Mutational analysis of a minibinder against a bacterial cyclophilin-like protein

The starting design is a helical minibinder of 70 residues that lies against strands and loops of a bacterial cyclophilin-like domain-containing protein. All structures and binding effects described here are computed, and none has been measured.

Target sequence: MQNIEIKVKVNSKTFTGKLYDNQTAKAFKALLPLTIKMEDFNRNEKKYDFQKPFPTNNHNPTKISKGDLMIWSDNTLVLFYKSFATPYSYTKLGKIDDPAGLEQALGSGNVTITFE

Starting design: NAEKKIEKFRSESMEDLEAVRKNPTLERLRQYEQKLPSKEAKVAAKIGGSSKKLEMHGRSIRGQVNELMQ

Computed backbone of the complex, before any changes:
Amino acid sequence: MQNIEIKVKVNSKTFTGKLYDNQTAKAFKALLPLTIKMEDFNRNEKKYDFQKPFPTNNHNPTKISKGDLMIWSDNTLVLFYKSFATPYSYTKLGKIDDPAGLEQALGSGNVTITFE
Amino acid sequence: NAEKKIEKFRSESMEDLEAVRKNPTLERLRQYEQKLPSKEAKVAAKIGGSSKKLEMHGRSIRGQVNELMQ
Repeated sequence: MQNIEIKVKVNSKTFTGKLYDNQTAKAFKALLPLTIKMEDFNRNEKKYDFQKPFPTNNHNPTKISKGDLMIWSDNTLVLFYKSFATPYSYTKLGKIDDPAGLEQALGSGNVTITFE
Repeated sequence: NAEKKIEKFRSESMEDLEAVRKNPTLERLRQYEQKLPSKEAKVAAKIGGSSKKLEMHGRSIRGQVNELMQ
């Protein structure tokens, strides 16, 4: 399976990551470069509601890992910065390769993030 | 109506969580966490299926439980 490299830039930090080889990730890739203001939710993720839905393939991952990038519902981008068990379903989009320092870089509030 | 049932789920779940917060052992937090999906599913059945609003409340409550378990 072929993954696509991305960069996630926030507060003068750059994290490398990847998008998985799926329909949803291709739709997201087509929007890059993308600069958005993401809202903190649950003190474990940053989220952004797009106006239009993505193709989705929702599955319950059972566990969320720091750095996971997903679509919740059909239009909400979520970047997780904590690890936890979940009963909910998401569409996998990608992940941060090394999430060390990610939570600190993201901070506790709303944050502007560039995906490229 | 569906909105009343969703709000009742949110408020009752917050009351139950506040009771757990008074003695937040990992055992009590895990027991509470395990019950949340079935409570949410019962509300979803009563309103004709899950909704974004109901699931947002479920995610929010579960997030608070997970924070306490850290």

Helix 3 supplies most of the interface. Its Lys52, Glu55, Met56 and Arg59 gather around target Trp72, while binder Arg62 and Glu67 reach target Pro87 and Arg43, respectively. Helix 2 adds Glu40, which hydrogen-bonds to target Tyr88. Every mutation is made in the binder, starting from the best design so far, called the reference.

1. Glu33Tyr+Gln70Asp changes a helix 2 residue without steady target contact and the terminal glutamine, which rests on target Lys82. If we introduce the pair, the prediction is looser binding. The mutant cannot be placed reliably on the target, so the cause remains open.

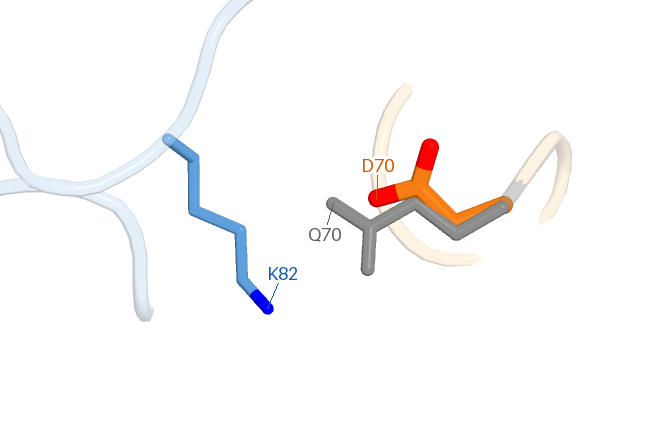
Gln70Asp near target Lys82, overlaid on the earlier design's pose, with the old side chain gray, the new one orange and the target blue. Dashes in these pictures mark polar contacts in a single prediction; the discussion ignores those that don't recur across predictions.

2. Glu55Asp shortens a helix 3 side chain that hydrogen-bonds to target Trp72 and lies against both it and target Tyr88. If this mutation is made, the binder is expected to bind worse. No dependable pose emerges, but since the charge is preserved, reach probably matters.

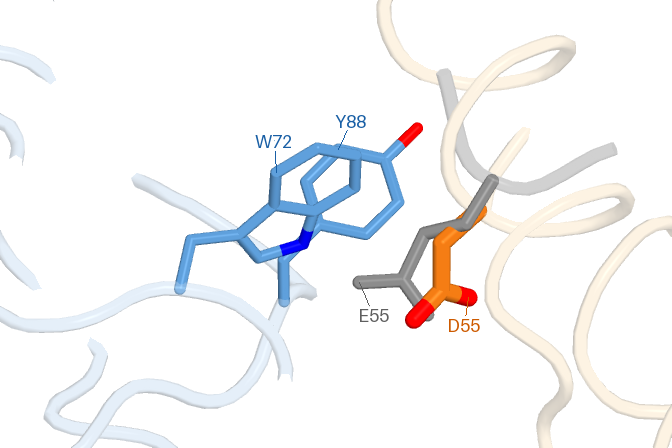
Glu55Asp beside target Trp72 and Tyr88.

3. Arg62Trp replaces the helix 3 arginine touching target Pro87. The mutant behaves as a greatly improved binder in the prediction and becomes the reference. The tryptophan hydrogen-bonds to the backbone of target Ala85 and covers the loop from there to Tyr88, while binder Met56 gains contact with target Lys47. The indole probably suits this loop by combining a broad, rigid face with a hydrogen-bond donor.

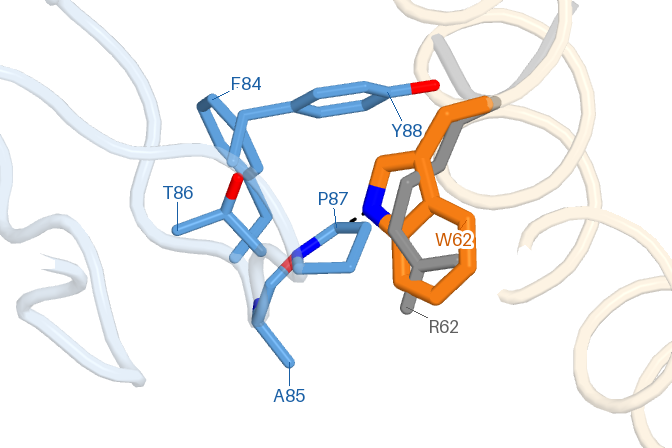
Arg62Trp along the target loop from Phe84 to Tyr88.

4. Gly58Asn+Arg59Phe alters two helix 3 residues whose backbones bond to target Tyr88. The arginine also forms a salt bridge with target Glu45, bonds to target Asn42 and Tyr90, and lies among target Phe41, Trp72 and Tyr88. The pair amounts to a large predicted loss for binding. No reliable pose results; lost charge pairing and crowding at the former glycine are both plausible causes.

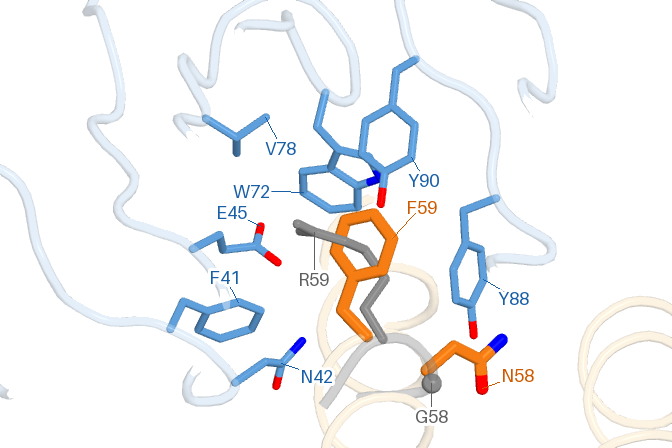
Gly58Asn+Arg59Phe among target Phe41, Glu45, Trp72, Tyr88 and Tyr90.

5. Pro37Leu+Glu40Gln changes the helix 2 residues that meet target Pro87 and Tyr88, respectively. The computed effect on binding is positive, and both mutations are carried forward. Both positions keep their contacts, while binder Met56 leaves target Lys47 and binder Arg59 loses its backbone bond to target Tyr88. The contacts do not explain the gain, although replacing proline may steady the helix.

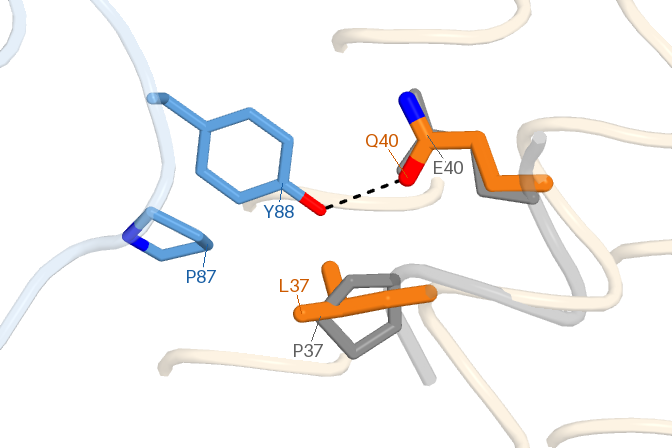
Pro37Leu+Glu40Gln beside target Pro87 and Tyr88.

6. Leu37Phe+Met56Ile enlarges the residue on target Pro87 and replaces the helix 3 methionine lying against target Phe41 and Trp72. If we introduce both, we see much looser modelled binding. The mutant's placement is uncertain. The ring may be too bulky, or branched isoleucine may fit poorly where flexible methionine sat.

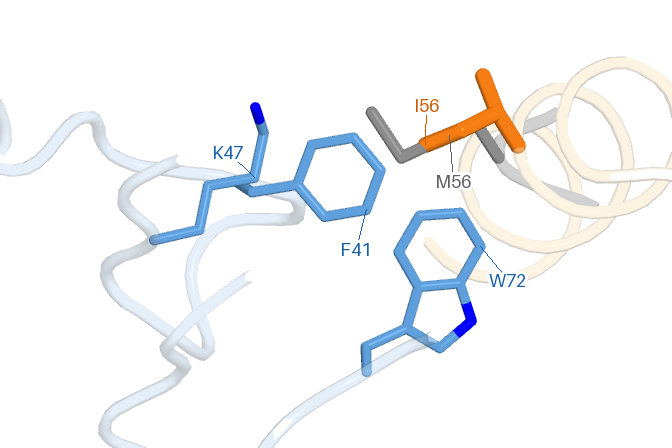
Met56Ile near target Phe41, Lys47 and Trp72.

7. Arg59Glu+Ser60Ile reverses the charge paired with target Glu45 and enlarges the neighbouring serine, which touches target Phe41. With these mutations, the binder is predicted to bind far worse. There is no trustworthy pose to inspect, but repulsion between the two glutamates could contribute.

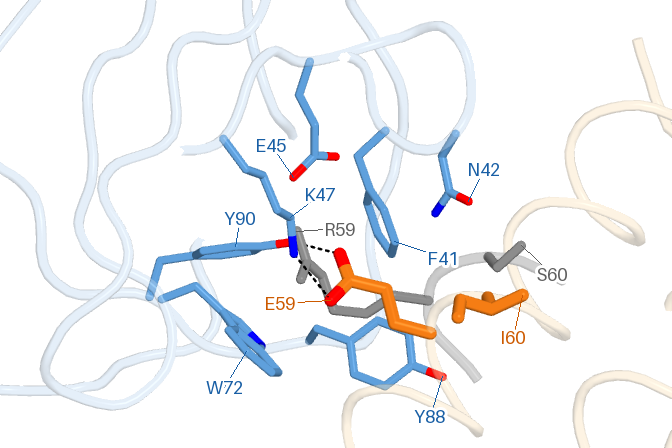
Arg59Glu+Ser60Ile among target Phe41, Glu45, Trp72 and Tyr88.

8. Tyr32Phe+Trp62Arg changes a helix 2 tyrosine with no lasting target contact and restores arginine where tryptophan meets target Ala85, Pro87 and Tyr88. The mutant is modelled as a severely compromised binder. Binder Phe32 stays off the interface, and the arginine touches target Pro87 and Tyr88 without bonding to Ala85. Given mutant 3, losing the indole is the likely cause.

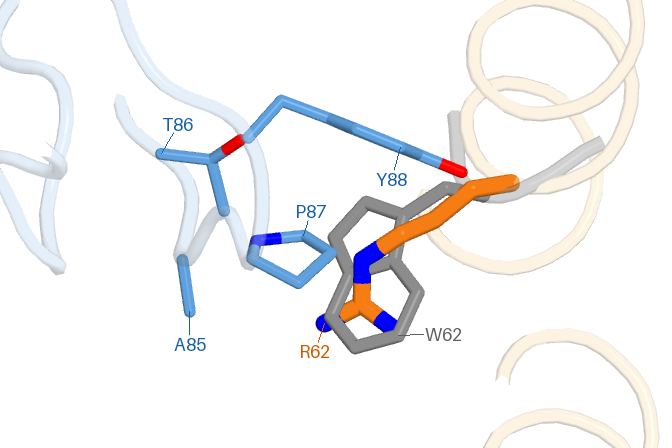
Trp62Arg along target Ala85, Thr86, Pro87 and Tyr88.

9. Glu33Ala trims a helix 2 glutamate that has no steady partner on the target. This is a predicted non-event for binding, and the reference stands. Alanine finds no partner either, which probably explains the tolerance.

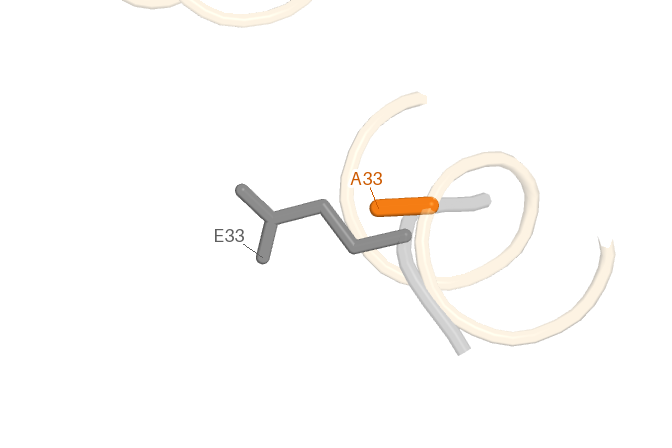
Glu33Ala, with no target residue close enough to draw.

10. Ser60Asn lengthens the helix 3 residue touching target Phe41. The expected effect on binding is neutral, so serine stays. Asparagine keeps the contact, suggesting room for either small polar side chain.

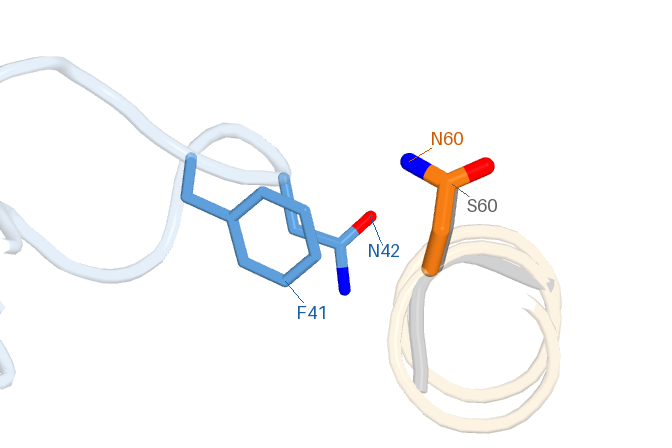
Ser60Asn beside target Phe41 and Asn42.

11. Lys52Ser+Trp62Ser shrinks the lysine that meets target Trp72, Ser73 and Asn75, together with the tryptophan on the target's Pro87 loop. If we introduce both serines, predicted binding is much looser. They only graze the target, and binder Gln40 no longer lies against target Tyr88, although binder Arg59 regains its backbone bond there. Serine is probably too small to cover these surfaces.

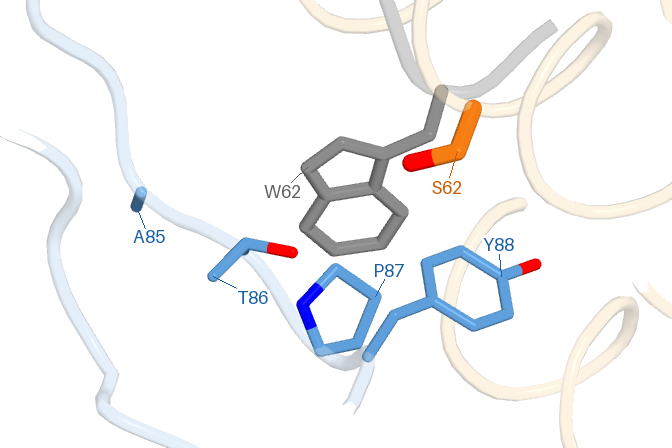
Trp62Ser along target Ala85, Thr86, Pro87 and Tyr88.

12. Glu55Val+Glu67Pro replaces two helix 3 glutamates, one hydrogen-bonded to target Trp72 and one salt-bridged to target Arg43. If both mutations are made, the binder is computed to bind worse. Valine still touches target Trp72 and Tyr88 but cannot make the hydrogen bond, and proline holds no steady contact. Either missing polar link could matter, as could distortion of the helix end.

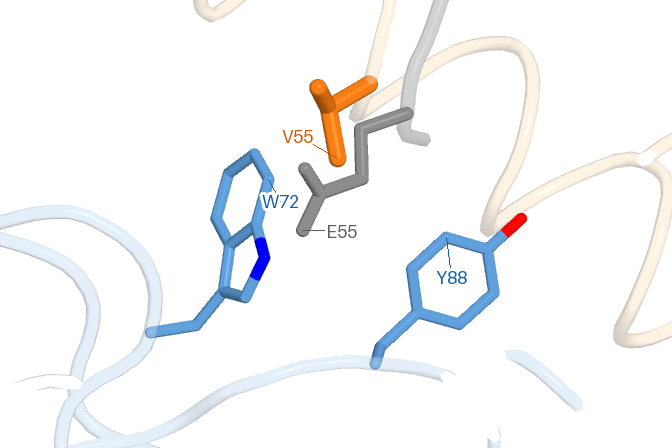
Glu55Val beside target Trp72 and Tyr88.

13. Lys52Tyr+Glu67Gln exchanges the lysine bonded to target Asn75 and neutralizes the partner of target Arg43. The mutant behaves as a much weaker binder in the prediction. Tyrosine bonds to target Asp49 and glutamine to target Asn42 and Arg43, but the Asn75 bond and the salt bridge disappear. Binder Glu55 also loses its bond to target Trp72 and its contact with target Tyr88. The new hydrogen bonds apparently cannot repay this disruption.

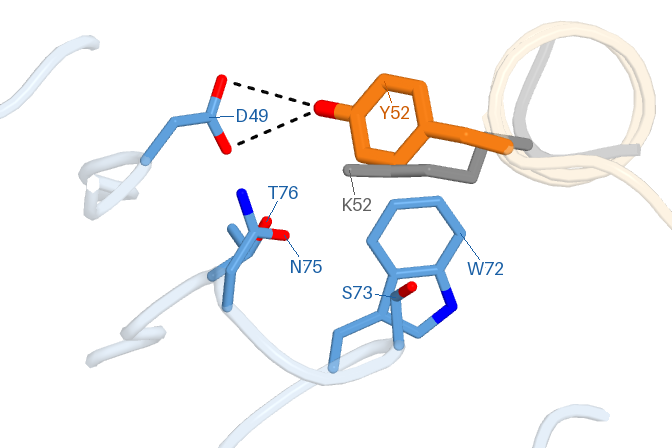
Lys52Tyr among target Asp49, Trp72, Ser73, Asn75 and Thr76.

14. Glu55Arg+Arg59Ala reverses the charge beside target Trp72 and truncates the arginine reaching target Glu45 and Tyr90. The combination is a large loss for modelled binding. The new arginine bonds to target Ser73 instead of Trp72, and binder Gln40 lets go of target Tyr88. Alanine retains aromatic contacts but reaches neither target Glu45 nor Tyr90, suggesting that packing alone is insufficient in this region.

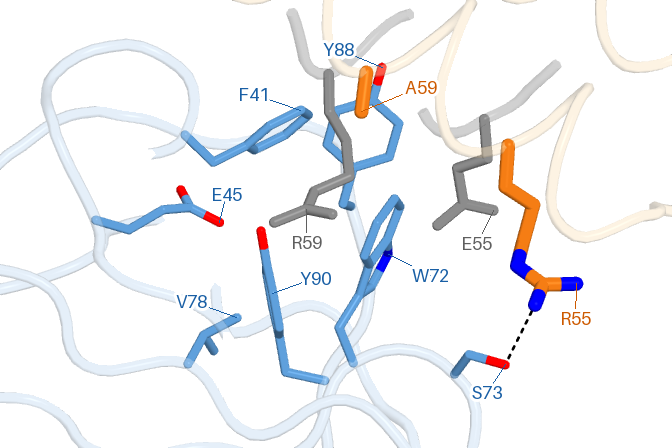
Glu55Arg+Arg59Ala among target Glu45, Trp72, Ser73, Tyr88 and Tyr90.

15. Ala19Glu+Gly63Ala changes a helix 1 residue without steady target contact and a helix 3 glycine that just brushes target Asn42 and Asn44. The predicted effect on binding is strongly positive, and this mutant becomes the reference. Binder Glu19 stays off the interface, Ala63 settles against target Asn42, and binder Lys52 gains a salt bridge to target Asp49 and a hydrogen bond to target Thr76. Binder Arg59 gains packing against target Tyr90 but loses its bond to target Asn42, and both it and binder Ser60 leave target Phe41. Alanine may fill a small gap and stiffen the helix, although neither mutation is tested alone.

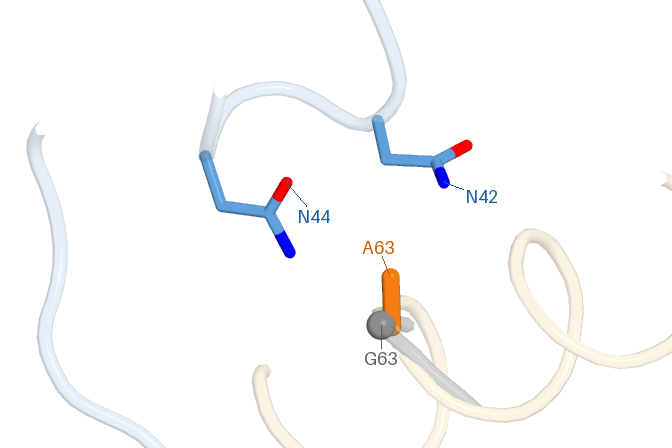
Gly63Ala beside target Asn42 and Asn44.

16. Glu55Asp, now in the new reference, again shortens the glutamate against target Trp72 and Tyr88. If we introduce it here, computed binding is much looser. Aspartate still touches target Trp72 but loses the hydrogen bond and the Tyr88 contact, supporting the inference that glutamate's length is needed.

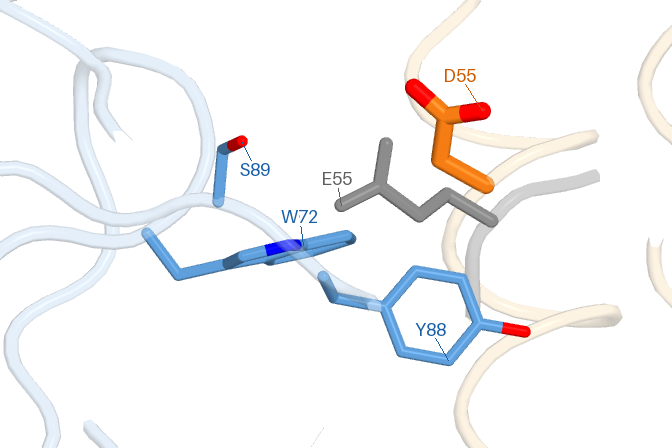
Glu55Asp near target Trp72, Tyr88 and Ser89.

17. Arg10Tyr+His57Tyr replaces residues in helices 1 and 3 that make no lasting target contact. With both mutations, the binder is expected to bind about equally well, and the reference is retained. Neither tyrosine engages the target, the likely reason that so little changes.

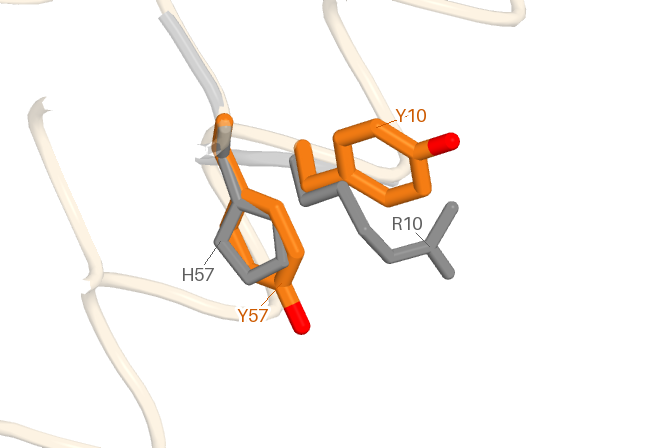
Arg10Tyr+His57Tyr, with no target residue near enough to show.

18. Gln40Val replaces the helix 2 amide that lies against target Tyr88 and hydrogen-bonds to it. The mutant is modelled as a compromised binder. Valine scarcely reaches that tyrosine, so this position probably calls for a longer, polar side chain.

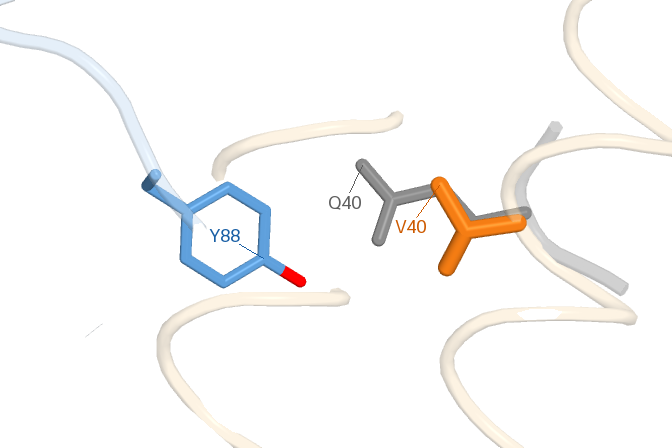
Gln40Val beside target Tyr88.

The best design overall is mutant 15, which carries Ala19Glu+Pro37Leu+Glu40Gln+Arg62Trp+Gly63Ala. Its interface is modelled with confidence, and it is predicted to bind far better than the starting design.

Final design: NAEKKIEKFRSESMEDLEEVRKNPTLERLRQYEQKLLSKQAKVAAKIGGSSKKLEMHGRSIWAQVNELMQ

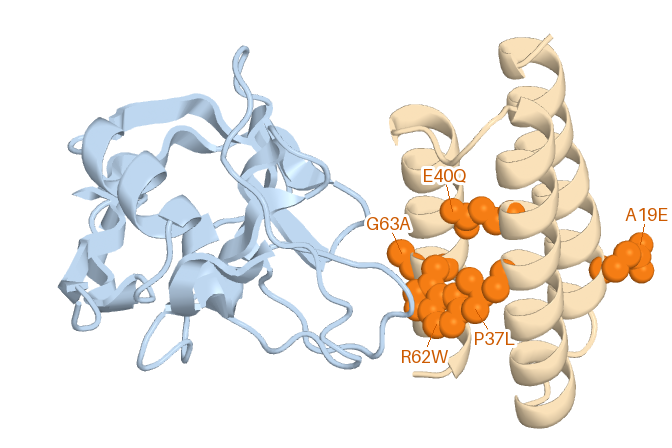
The whole final complex, with the target pale blue, the binder pale orange and the side chains that differ from the start as orange spheres.

Against this target, the predictions favor a helix whose side chains both pack and make polar bonds. The clearest cases are binder Trp62, which covers the target's Pro87 loop and bonds to its backbone, and binder Glu55, which spans target Trp72 and Tyr88. A long polar residue at binder position 40 supports them at target Tyr88. With less certainty, because the evidence comes from paired mutations, the predictions favor binder Lys52 near target Asp49, Arg59 opposite target Glu45 and Glu67 opposite target Arg43, along with flexible Met56, small Gly58 and Ala63, and aliphatic Leu37 in the binder.

The predictions disfavor shortening binder Glu55, placing valine at position 40, and combinations that remove the tryptophan or the charged partners along helix 3. Binder positions 10, 33, 57 and 60 accept some substitutions, but with no predicted gain in binding.